Side-chain substitutions in a minibinder against a probable nicotinate-nucleotide adenylyltransferase

The target was a probable nicotinate-nucleotide adenylyltransferase from Bacillota.

Target sequence: MIVIFGGSFNPPTIAHYQIANHILKQIDCDKFYFLPVGDRYPKKGLISSVHRVAMLKLVCEHLTNTFVSTIEVEAKKVLTTFETLTLVKSQYPNEEIAFVIGADNLEDLPNWVQYEQLIQNYKLIVFRRDDIDVDEIIHRQFKTFEHQFILLDSFEKMNVSSTEYRENLDRSDLVLNCVDQYVQQHQLYGRGE

Starting binder sequence: QNFSVYNDEIERIIESLRDRVKAGEPAQKAIQELASKHADGEDREELVRALAAPVEHGFGPER

This is the structural model for those sequences.
Amino acid sequence: MIVIFGGSFNPPTIAHYQIANHILKQIDCDKFYFLPVGDRYPKKGLISSVHRVAMLKLVCEHLTNTFVSTIEVEAKKVLTTFETLTLVKSQYPNEEIAFVIGADNLEDLPNWVQYEQLIQNYKLIVFRRDDIDVDEIIHRQFKTFEHQFILLDSFEKMNVSSTEYRENLDRSDLVLNCVDQYVQQHQLYGRGE
Amino acid sequence: QNFSVYNDEIERIIESLRDRVKAGEPAQKAIQELASKHADGEDREELVRALAAPVEHGFGPER
């Protein structure tokens, strides 16, 4: 199985690391990919993909079978999730492809571009949460595709976000030490001297 | 500068999309209408793709 974890990773946080680590412990992954968005991705304060890819490579050094995919970084246009996963499938035609989705995005999933083709062709990894009844949402909204979901047991979620790190100069604890050192060295997010 | 520059025009269009979706408008319809209002041809198709990204990742600051 090839697992895809897409995101901005601006920067990668301890929460991203914990999600990857928990998936690697519960799923037999041939390869796990962090897949950062490209530079054209319409998000305020998104730093260059050169730095985001470099920081993700540092995170991968603390994980097994974990890599960075530059599919969206190298694309000449903003890709939809279905287009991205189609390119991943073309590189791994004999592998099952799964992607990580946040529980808070499940109700919006039918609004995604080519939603039916996406859910028919690719597995979805979602963590159970105490504040969101993931099982009920899947049973109610995705009944015919219930078998496409890989439900993982909740873990104690750290209250960590990339936005909190960027906005609070004293919160070096929200990222891996290697990431914080990279941020300081390159004077990212208003850090460093 | 170590930060990517976000386009002010795209930011305003995404804010419009957020408001319309939050008010209950179907996201794909809102995307098509906003893209047609602000671009044509290949630029319109690129804008459709750019507006789909916030829908696929939510409108929050994290994914």

All structures and binding outcomes described here were computational predictions, and none was measured.

The first variant carried E62D. Glu62, in the binder's C-terminal loop, lay against target Ser161 and Ser162 and hydrogen-bonded to Thr163. For binding to the target, E62D was predicted to be neutral, and it was not retained. Asp62 kept these contacts and added salt bridges to target Lys43 and Arg166, while binder Arg63 traded contact with target Gly7 for a salt bridge to Asp104. Either acid apparently suited the site.

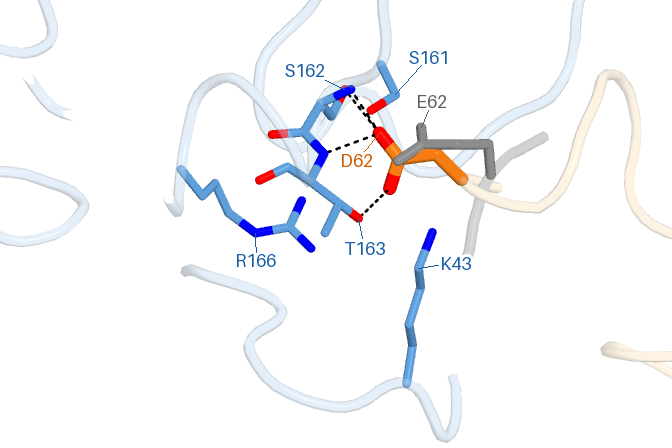
E62D beside target Lys43, Ser161 to Thr163 and Arg166, with the old side chain gray, the new one orange and target residues blue. Here and below, any dashes link polar atoms that lie close in one sampled model; the text counts only contacts that most of the models share.

In K37R+A50L, Lys37 of the binder's second helix had no persistent target contact, and Ala50 of the third only grazed target Pro42. The pair was predicted to render the binder more potent, and this became the best design so far. Arg37 made no lasting contact, whereas Leu50 settled against target Pro42 and Val78, and binder Arg63 again exchanged Gly7 for Asp104. Better coverage of a nonpolar patch was the likeliest explanation, although neither substitution was tested alone.

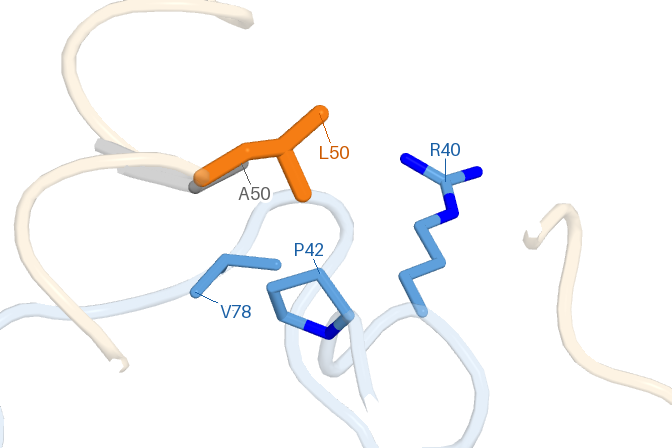
A50L with target Arg40, Pro42 and Val78.

E46I replaced a third-helix glutamate that had formed a salt bridge with target Arg40 in the starting design but now barely reached it. As a variant of the best design so far, E46I was predicted to be a much weaker binder. No reliable bound arrangement emerged. An acid near Arg40 may have mattered, but so faint a contact did not explain the size of the loss.

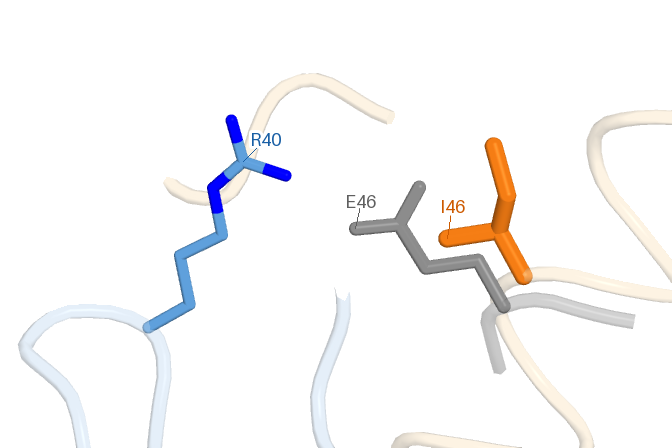
E46I with target Arg40.

E56S+G60E altered the binder's third helix and the following loop. Glu56 hydrogen-bonded to target Thr81 and the backbone of Val113 and rested against Trp112, whereas Gly60 had no regular partner. For binding, the pair was predicted to be detrimental, and the complex could not be modelled with confidence. Serine was probably too short to maintain the glutamate's hydrogen bonds, though losing a flexible glycine could also have contributed.

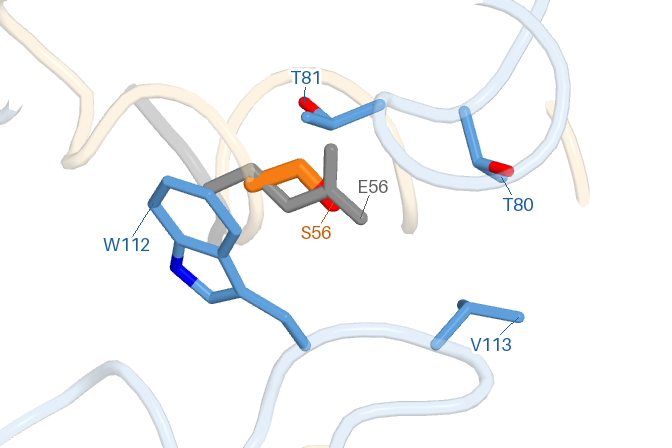
E56S with target Thr80, Thr81, Trp112 and Val113.

R49F removed a third-helix arginine that formed a salt bridge with target Glu83, hydrogen-bonded to the Val78 backbone and lay against the like-charged Lys77. The substitution was expected to render the binder far less potent, and its placement was uncertain. Phenylalanine could supply neither the charge nor the hydrogen bond, which suggested that these outweighed any repulsion from Lys77.

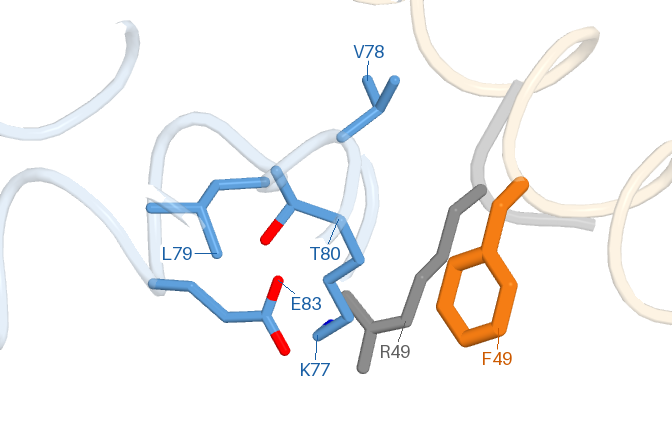
R49F with target Lys77 to Thr80 and Glu83.

E46L+E62D changed binder Glu46, at the edge of target Arg40, and binder Glu62, then resting on target Ser161 and Ser162. This variant was predicted to bind much more weakly, with no dependable docking geometry. Because E62D alone had been neutral in the starting design, suspicion fell on the second nonpolar replacement of Glu46.

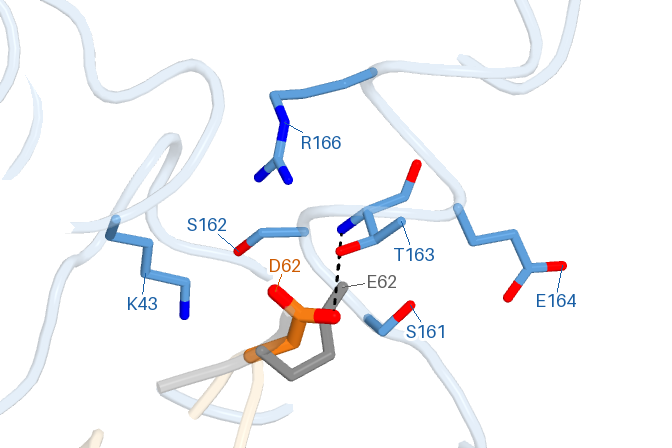
E62D with target Lys43, Ser161 to Glu164 and Arg166.

E46D+L50F shortened the binder's acid near target Arg40 and enlarged the residue covering target Pro42 and Val78. The combination was computed to be detrimental to binding, and the new contacts could not be established. Aspartate may have lacked reach, or phenylalanine may have crowded the patch; the two effects were inseparable.

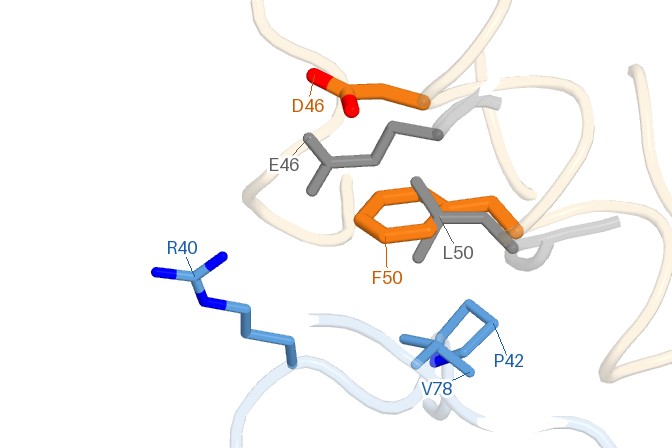
E46D and L50F with target Arg40, Pro42 and Val78.

In E11D+E56F, Glu11 of the binder's first helix only brushed target Lys44, while Glu56 held the hydrogen bonds to target Thr81 and Val113. The substitutions were predicted to make the binder less potent and left its position unresolved. An aromatic ring might have lain against target Trp112 but could not replace those bonds, a plausible cause alongside any effect of Asp11.

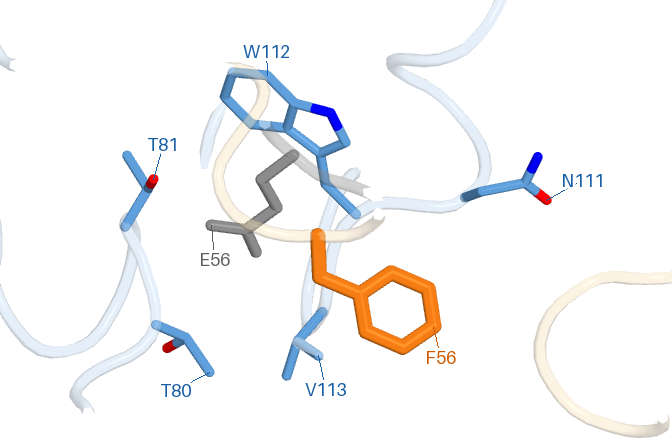
E56F with target Thr80, Thr81 and Asn111 to Val113.

I14V+E62Q trimmed a first-helix isoleucine that contacted target Pro42 and neutralized the loop glutamate beside target Ser161 and Ser162. The variant was modelled as a far weaker binder, without a trustworthy interface. Reduced nonpolar contact, loss of negative charge near target Lys43 and Arg166, or both could have been responsible.

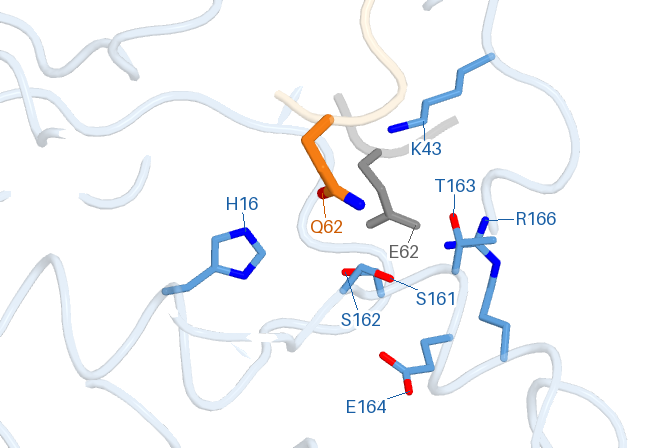
E62Q with target His16, Lys43, Ser161 to Glu164 and Arg166.

A52H enlarged a third-helix alanine that scarcely met target Val113. For binding to the target, A52H was predicted to be beneficial, and it was carried forward. His52 lay against target Thr80 and Val113, although binder Arg63 lost its salt bridge to Asp104. The ring presumably filled space that a methyl group had left open.

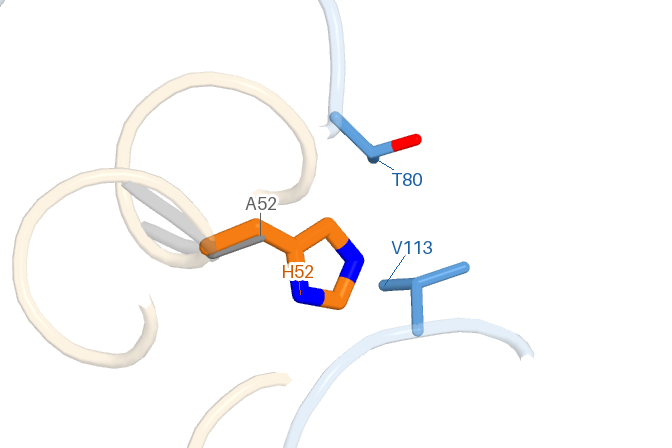
A52H with target Thr80 and Val113.

E11M replaced the first-helix glutamate in marginal contact with target Lys44. It was predicted to render the binder much less potent, and no convincing complex was obtained. Attraction to the lysine may have helped, but the contacts offered little explanation for so large an effect.

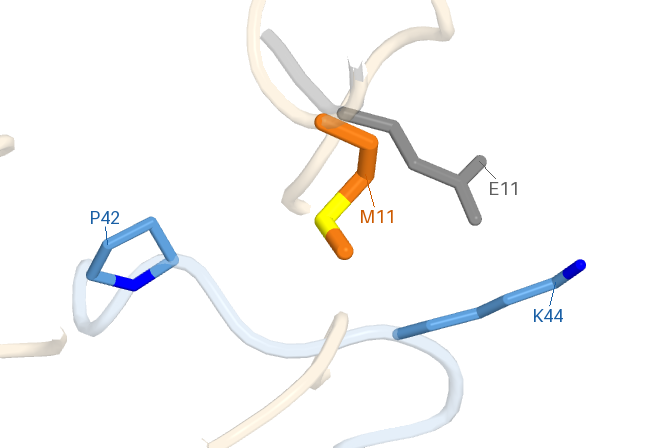
E11M, overlaid on the earlier design's pose, with target Pro42 and Lys44.

A53L+H57V changed third-helix residues one turn apart: Ala53 touched target Tyr41 and Pro42, and His57 leaned on Tyr41. Relative to the best design so far, the variant was expected to be a much weaker binder, and its orientation was unclear. Leucine may have overfilled a close fit, while valine would have offered Tyr41 less surface than a ring.

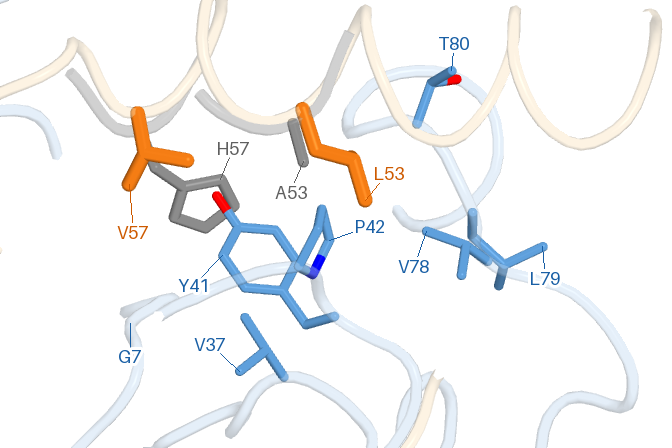
A53L and H57V with nearby target residues including Val37, Tyr41 and Pro42.

R49W+L50M replaced the binder arginine bonded to target Val78 and Glu83, together with the leucine over target Pro42 and Val78. The pair was predicted to be detrimental to binding. Trp49 retained contact with Lys77 but lost the salt bridge and hydrogen bond, and Met50 reached only Pro42. As with R49F, an aromatic residue seemed a poor substitute for arginine, though the lost contact at position 50 may have shared the cost.

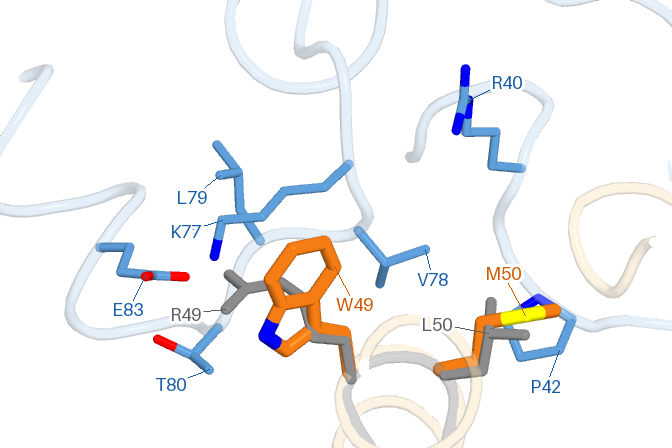
R49W and L50M with target residues including Pro42, Lys77, Val78 and Glu83.

P26S+E56M altered a binder loop proline that skimmed target Asn111 and the glutamate bonded to target Thr81 and Val113. The substitutions were computed to leave the binder far less potent, with no well-defined binding mode. Methionine offered length without a carboxylate, and serine may have loosened the loop. Every replacement of Glu56 had fared poorly, though always alongside another substitution.

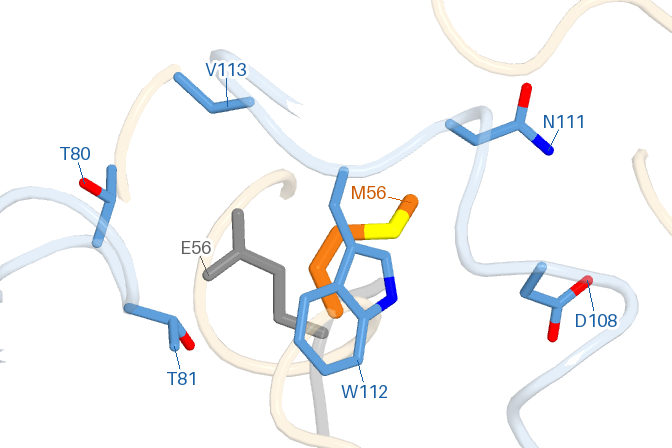
E56M with target residues including Thr81, Trp112 and Val113.

P61K+E62D changed the binder's C-terminal loop, where Pro61 made a backbone hydrogen bond to target Lys43, and Glu62 contacted target Ser161 and hydrogen-bonded to Ser162 and Thr163. The variant was predicted to be a stronger binder and became the best design so far. Asp62 preserved its predecessor's hydrogen bonds, but Lys61 found no steady partner, and binder Ala53 lost contact with target Pro42. These contacts did not explain the gain. Since E62D had earlier been neutral, removing the proline's constraint may have helped, alone or together with the shorter acid.

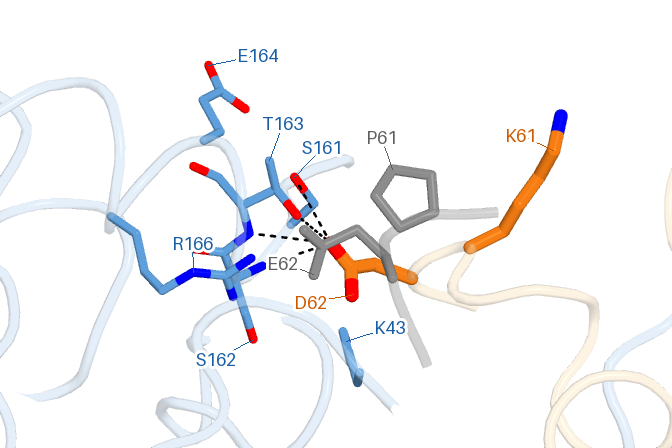
P61K and E62D with target Lys43, Ser161 to Glu164 and Arg166.

P54A replaced a proline within the binder's third helix that lightly touched target Tyr41 and Pro42. For binding, the substitution was predicted to be beneficial, and it was kept. Ala54 only grazed Tyr41, but binder His57 gained contact with target Val37. Restoring a backbone amide hydrogen may have regularized the helix and seated His57 better.

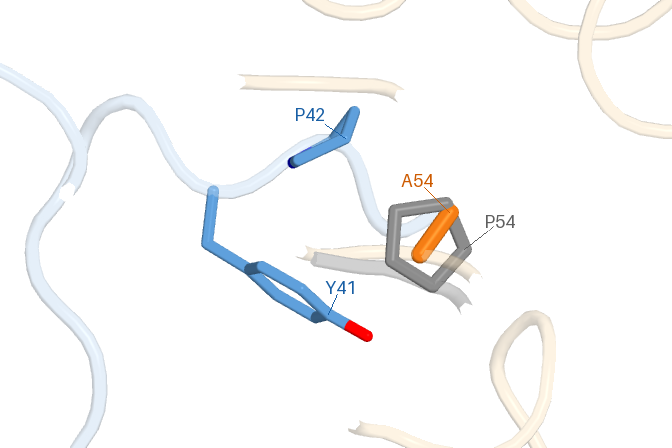
P54A with target Tyr41 and Pro42.

V5H changed a residue in the binder's N-terminal loop with no sustained target contact. It was predicted to render the binder neither more nor less potent and was not adopted. His5 likewise stayed clear of the target, which probably accounted for the indifference.

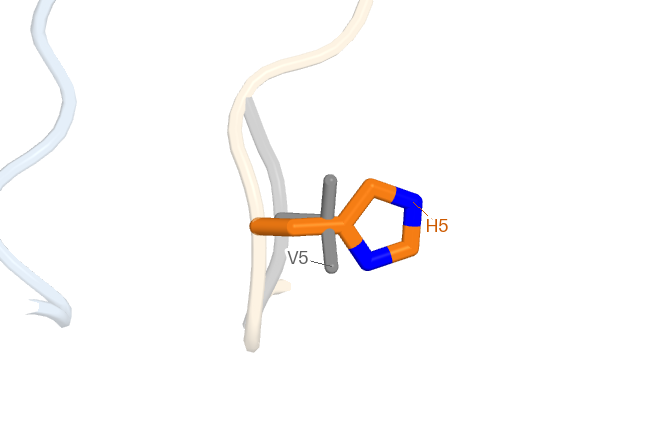
V5H, with no target residue near enough to be drawn.

The best design overall carried K37R+A50L+A52H+P54A+P61K+E62D and was predicted to bind far better than the starting design. In its confidently modelled interface, binder Lys61 and Asp62 formed salt bridges with target Asp104 and Lys43, respectively.

Final binder sequence: QNFSVYNDEIERIIESLRDRVKAGEPAQKAIQELASRHADGEDREELVRLLHAAVEHGFGKDR

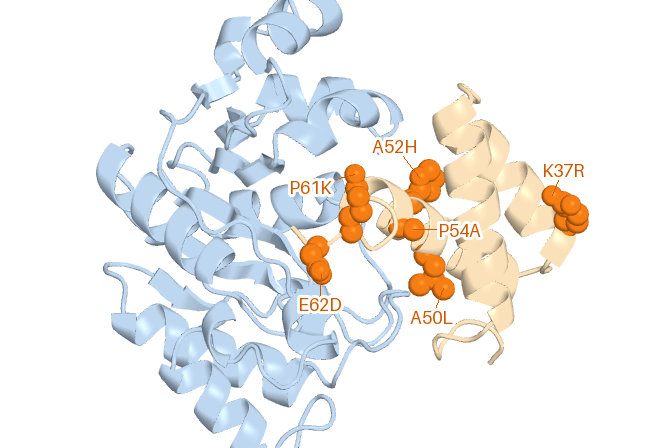
The final complex, with the target pale blue, the binder pale orange and side chains differing from the start as orange spheres.

Taken together, the predictions favored a third helix that combined specific polar contacts with closely fitted packing. Its polar anchors were Arg49, facing target Val78 and Glu83, and Glu56, facing target Thr81 and Val113. Packing came from leucine at position 50 over target Pro42 and Val78, histidine at 52 against Val113, and Ala53 and His57 against Tyr41, with alanine preferred to proline at 54. Beyond this helix, the favored design kept Tyr6 and Ile14 against target Pro42 and an acid at position 62 beside target Ser161 to Thr163, preceded by lysine. The predictions argued against nonpolar replacements of binder Glu11, Glu46 and Arg49, even though those glutamates hardly touched the target. On the less direct evidence of paired substitutions, they also discouraged replacing Glu56, neutralizing position 62, enlarging Ala53, or exchanging Leu50 for phenylalanine or methionine.